Researcher: The target is the molybdopterin synthase sulfur carrier subunit from Bursaphelenchus.

Target sequence: MPVKVLLFGKAAELAGKKETFLEVHGEIRYETLLSNVFDSLPELNTIRENCVIAVDQKYGSTNEWFHIKDNTEIAIIPPLSGG

Starting minibinder: MSDEEEMEAKLEFLMEKAGIEKHPKLFRLFMQMLELMKREERGEKLSADEMRFVRYMKRMLRRQVKDAMSQ

Modeller: All structures and binding changes here are computed predictions, not experimental observations.

Researcher: What happens with L29A and M57F in the binder?

Modeller: L29, on helix 2, rests against target V52, I77 and P79; M57, on helix 3, also meets I77. The modelled interface deteriorates sharply. Alanine only grazes target L80, while phenylalanine keeps the I77 contact. Lost hydrophobic packing is a likely cause, though the substitutions are not separated.

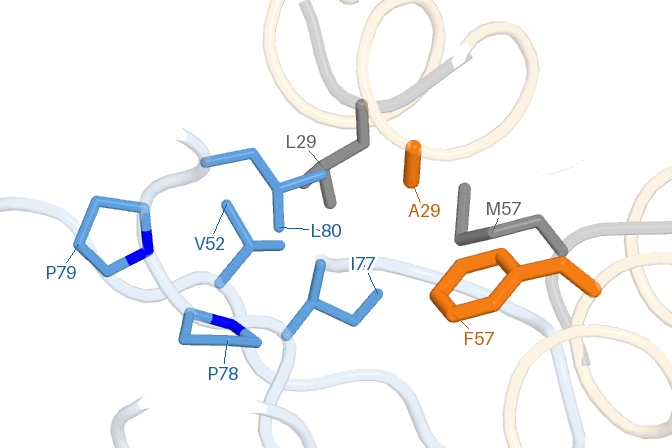
Binder L29A and M57F near target V52, I77, P79 and L80, with old side chains gray, new ones orange and target residues blue. In every panel, a dashed line is a polar contact in that particular model; the description keeps to bonds found in a majority of the models.

Researcher: And L36Y with D67R?

Modeller: Binder L36 touches target L80, and D67 brushes target K58. This mutant comes out behind in the prediction. Both contacts persist, but binder M60 loses target A54 and Y59, suggesting disturbed packing elsewhere.

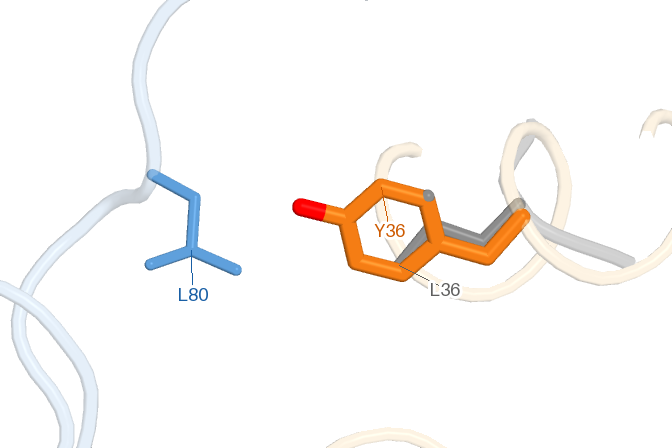
Binder L36Y beside target L80.

Researcher: What about A9M, A18M, R28H and M60I?

Modeller: The two helix 1 alanines have no lasting target contact. R28 meets target P79, and M60 covers target A54, Q57 and Y59. The modelled interface improves, and all four substitutions enter the running best. M9 stays clear, M18 and H28 skim the target, and I60 keeps only Q57. Target E73 trades a salt bridge with binder R59 for a hydrogen bond with binder Y56. These contacts do not readily explain the gain.

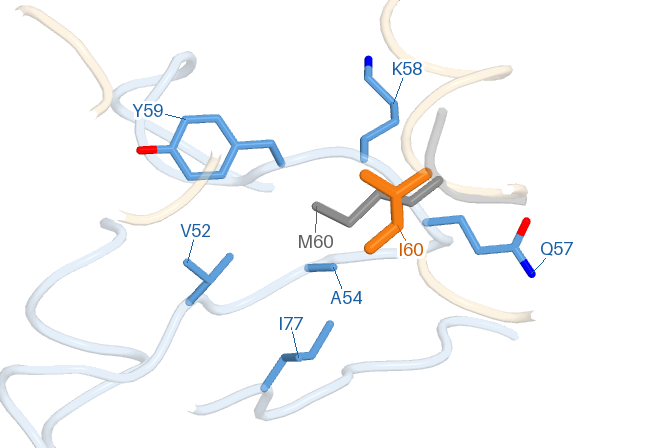
Binder M60I near target A54, Q57 and Y59.

Researcher: How do F53Y and I60M fare?

Modeller: On helix 3, F53 lies against target I77 and L80, and I60 against target Q57. The prediction comes out about level, so neither is kept. Tyrosine preserves the ring's contacts, and methionine regains target A54 and Y59 without net benefit.

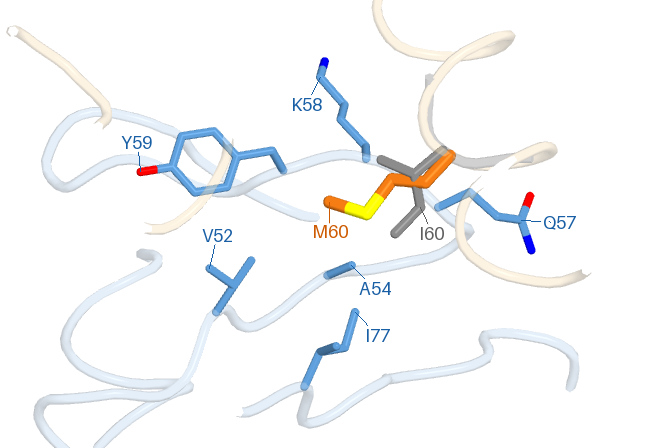
Binder I60M near target A54, Q57 and Y59.

Researcher: What follows from L26V with Y56Q?

Modeller: L26, on helix 2, touches target Y59. Y56, on helix 3, spans target L6, F8, Q57, A75 and I77 and hydrogen-bonds to E73. The mutant falls far behind in the prediction. No reliable bound arrangement emerges. Glutamine may cover that largely nonpolar strand surface poorly, and the shorter valine could contribute.

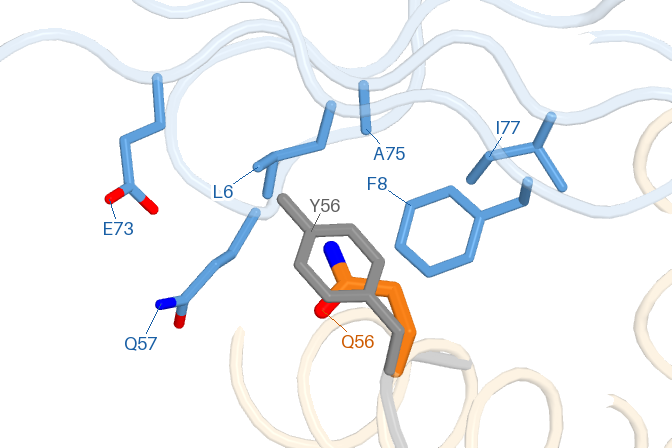
Binder Y56Q with target L6, F8, E73, A75 and I77.

Researcher: And Q32W, F53Y, R63T and Q64F?

Modeller: Binder Q32, R63 and Q64 hydrogen-bond to the target backbone at L80, D56 and Y59 respectively; F53 meets target I77 and L80. Here the modelled interface deteriorates greatly. All four replacements touch the target, but those three hydrogen bonds vanish, which plausibly accounts for part of the decline.

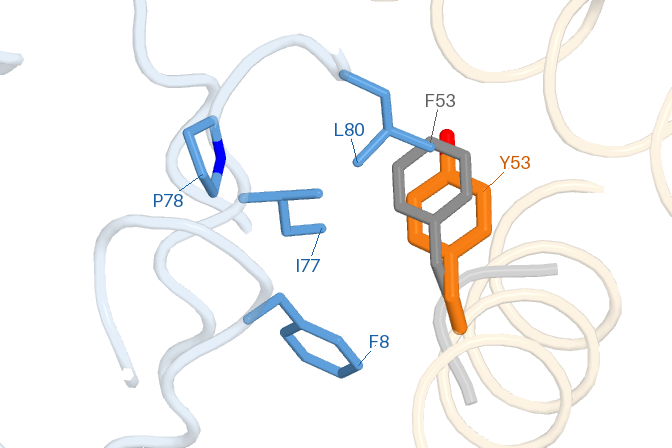
Binder F53Y near target I77 and L80.

Researcher: What do E35D and F53Q do?

Modeller: E35 has no stable partner on the target, while F53 sits against target I77 and L80. The pair comes out behind in the prediction. Glutamine keeps those neighbours, adds target F8 and hydrogen-bonds to the P78 backbone, but binder D49 loses its salt bridge to target K18. Burying a polar amide may cost more than the new bond repays.

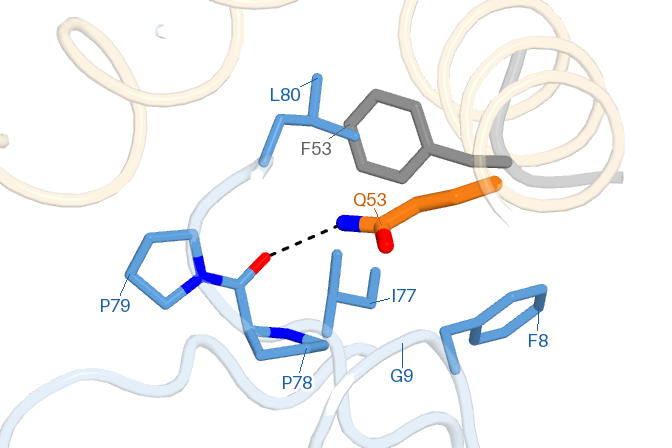
Binder F53Q among target F8, I77, P78 and L80.

Researcher: How about L29M with F53Y?

Modeller: L29 nestles against target V52, I77 and P79, and F53 against target I77 and L80. The modelled interface deteriorates severely. Those contacts survive, and methionine even adds target P78, so they offer no explanation. Since F53Y was tolerated alongside I60M, I suspect this site prefers leucine's branched shape.

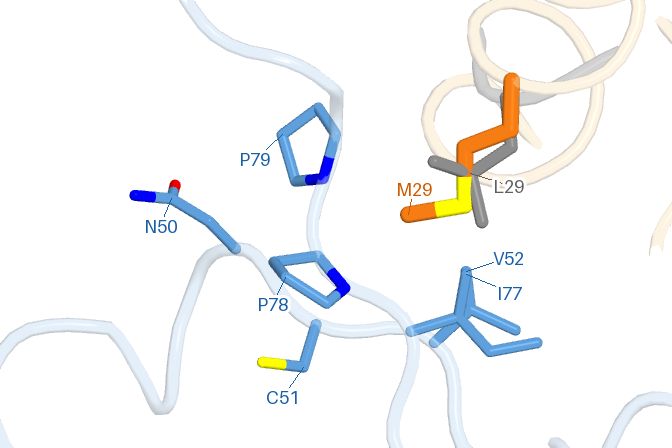
Binder L29M near target V52, I77, P78 and P79.

Researcher: And Y56M with Q64A?

Modeller: Y56 covers the target patch around F8 and bonds to target E73; Q64 bonds to the backbone of target Y59. This mutant comes out ahead in the prediction and becomes the running best. M56 touches just target F8 and A75, and A64 rests on Y59. Binder I20 gains target Y59, and binder L26 gains target V52. Smaller side chains may let the helices settle better, though neither substitution can be credited alone.

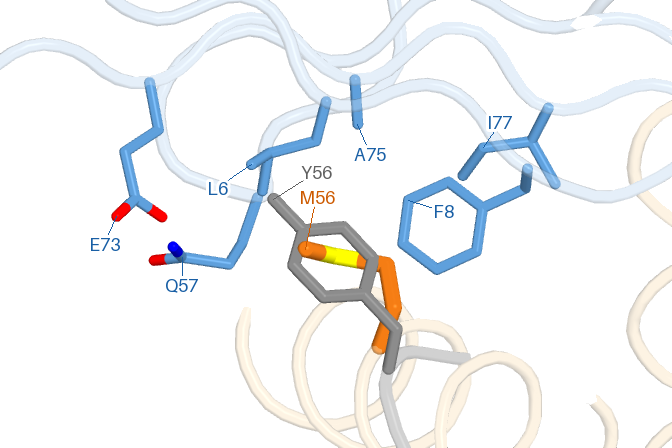
Binder Y56M with target F8, E73 and A75.

Researcher: What happens with I20W and E50Q?

Modeller: I20, in a binder loop, leans on target Y59; E50 makes no persistent contact. The modelled interface holds about steady, and the running best stays. Neither replacement engages the target, suggesting the loop contact is dispensable, perhaps because binder M18 now meets Y59.

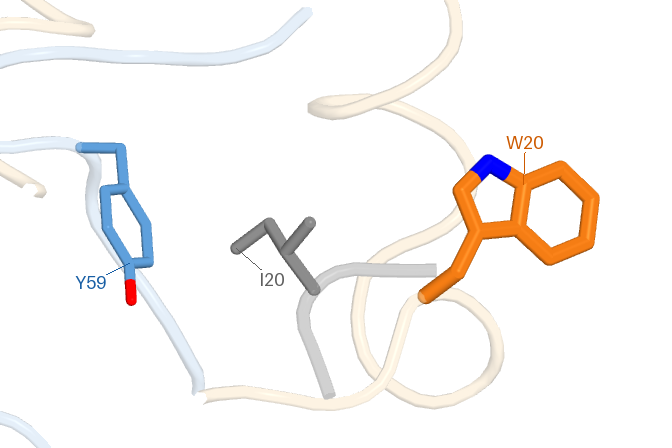
Binder I20W and target Y59.

Researcher: What of I20Y, H28Q, R52D and A64L?

Modeller: I20 and A64 touch target Y59, and H28 now rests on target P79. R52, on helix 3, contacts target F8 and hydrogen-bonds to the target backbone at L7 and K18. In the prediction, the mutant comes out behind. Y20 disengages, Q28 only grazes P79, and L64 keeps Y59. Aspartate forms a salt bridge with K18, which may not make up for arginine's backbone bonds.

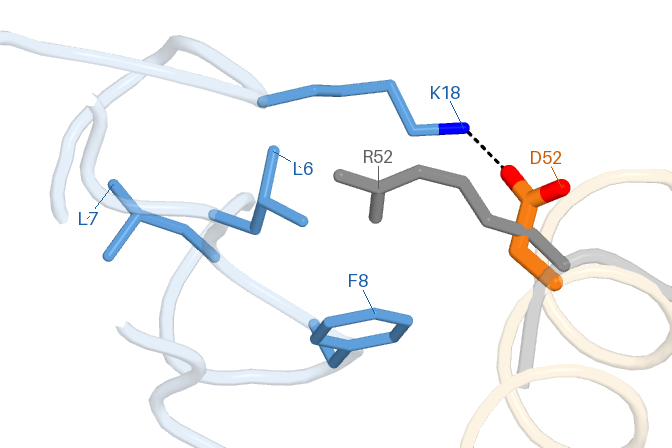
Binder R52D near target L7, F8 and K18.

Researcher: And R52I with M56V?

Modeller: R52 supplies those two backbone bonds, and M56 meets target F8 and A75. The modelled interface deteriorates markedly. Both replacements still reach F8, but the bonds disappear, as does the salt bridge from binder D49 to target K18. Isoleucine's side chain cannot donate hydrogen bonds, a likely factor, though valine may also fit poorly.

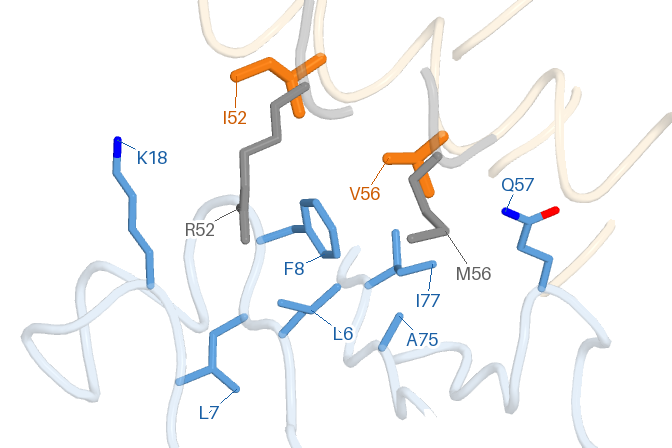
Binder M56V and R52I near target L7, F8, K18 and I77.

Researcher: How do K25R, E50L, R52I and I60M fare?

Modeller: K25, on helix 2, bonds to the backbone of target E49 and touches N50. E50 is free, R52 holds target L7 and K18, and I60 now covers target A54, Q57 and Y59. The combination lands far behind in the prediction. The binder cannot be placed with confidence; R52I, shared with the previous mutant, is a reasonable suspect.

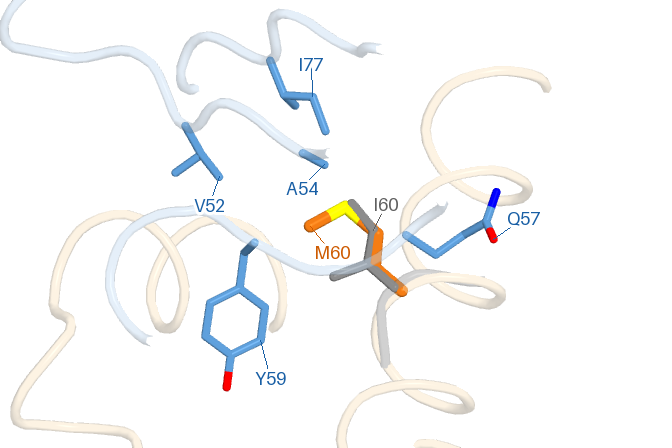
Binder I60M with target A54, Q57 and Y59.

Researcher: What about K25H and Q32W?

Modeller: K25 engages target E49 and N50; Q32, also on helix 2, lies against target P79 and L80 and bonds to the L80 backbone. The modelled interface deteriorates. Histidine bonds to N50 instead of E49, and tryptophan retains only packing against L80. Losing both backbone bonds is a plausible reason.

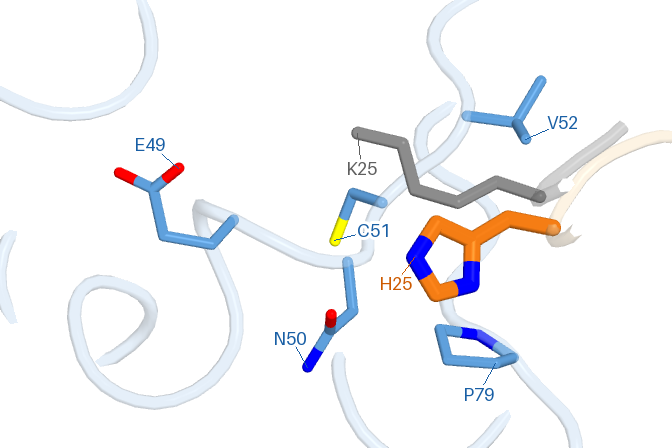
Binder K25H beside target E49 and N50.

Researcher: And I20K with E50Q?

Modeller: I20 contacts target Y59, while E50 has no regular partner. The prediction is essentially unchanged, and neither is carried forward. Both new side chains stay off the target, and binder H23 picks up Y59, possibly compensating.

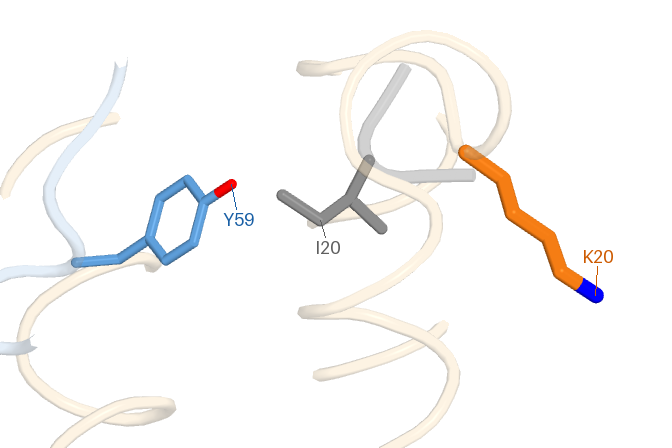
Binder I20K and target Y59.

Researcher: What do I20V, R39S, E50L and M56H give?

Modeller: I20 meets target Y59, and M56 target F8 and A75; R39 and E50 lack lasting contacts. The mutant draws roughly level in the prediction, leaving the running best in place. V20 and S39 sit clear, L50 reaches target L80, and histidine keeps methionine's partners, so its flat ring may cover that patch adequately.

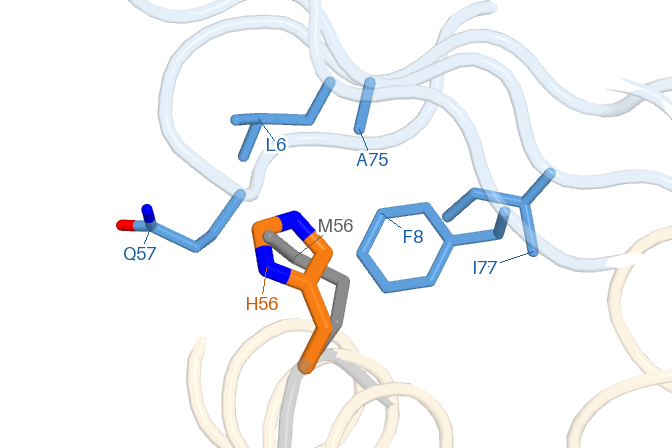
Binder M56H near target F8 and A75.

Researcher: How about R52A with I60F?

Modeller: R52 bonds to target L7 and K18, and I60 fits against target A54, Q57 and Y59. The modelled interface deteriorates steeply. Without a dependable bound structure, I can only infer that alanine forfeits the hydrogen bonds and that phenylalanine may crowd its site.

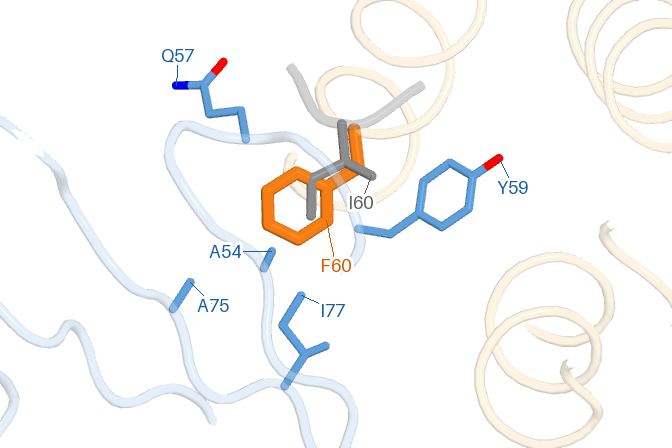
Binder I60F with target A54, Q57 and Y59.

Researcher: And K25Y, L29G, R52V and A64W?

Modeller: K25 and R52 bond to the target backbone, L29 covers target V52, I77 and P79, and A64 touches target Y59. This mutant comes out far behind in the prediction. Its placement is uncertain. Several anchors probably go at once, and glycine may also destabilize helix 2.

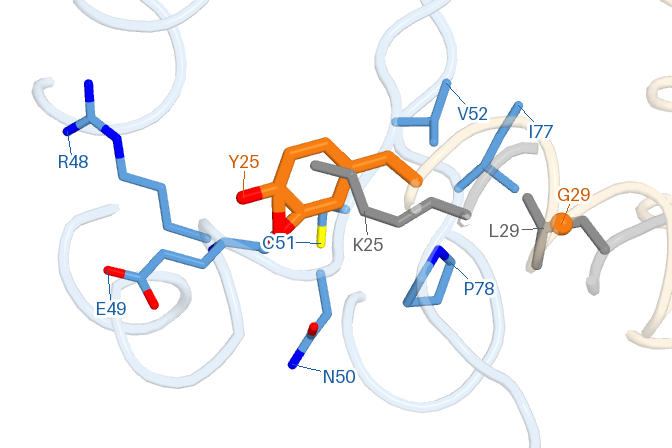
Binder K25Y and L29G with target E49, N50, V52 and I77.

Researcher: Which design is best overall?

Modeller: The one carrying A9M, A18M, R28H, Y56M, M60I and Q64A. It comes out ahead of the start in the prediction, with a confidently modelled interface.

Final sequence: MSDEEEMEMKLEFLMEKMGIEKHPKLFHLFMQMLELMKREERGEKLSADEMRFVRMMKRILRRAVKDAMSQ

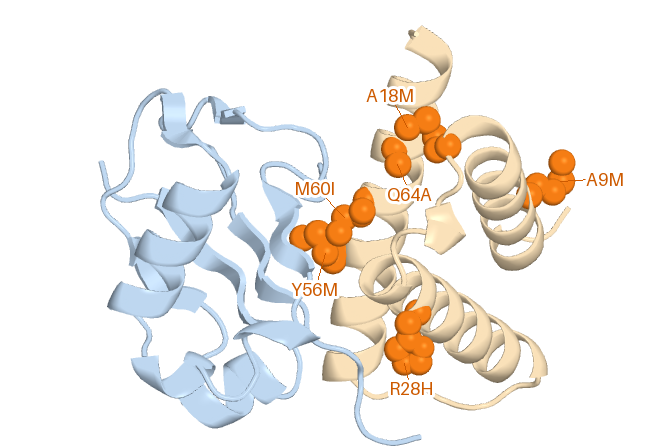
The whole final complex, with the target pale blue, the binder pale orange and side chains that differ from the start as orange spheres.

Researcher: What does this target want from a binder?

Modeller: The predictions favor nonpolar packing from helices 2 and 3, supported by hydrogen bonds to the target backbone. Since substitutions came in groups, each preference is an inference.

Leucine is favored at binder position 29, against target V52, I77 and P79, and an aromatic ring at 53, against target I77 and L80. Position 56 should cover target F8 and A75: methionine does so in the best design, and histidine or tyrosine also appears workable. Around target Y59, the predictions favor keeping binder L26, with isoleucine or methionine at 60 and alanine at 64 alongside M56.

Among polar residues, they favor arginine at binder position 52, reaching the target backbone at L7 and K18; every mutant replacing it falls behind. Binder K25 and Q32 appear useful for their backbone bonds to target E49 and L80. Binder positions 20 and 50 tolerate variety.

The predictions argue against shrinking or reshaping binder L29, placing glutamine at 53 or 56, and trading the backbone bonds at 25, 32 or 52 for bulk. Extra contacts alone do not ensure better predicted binding.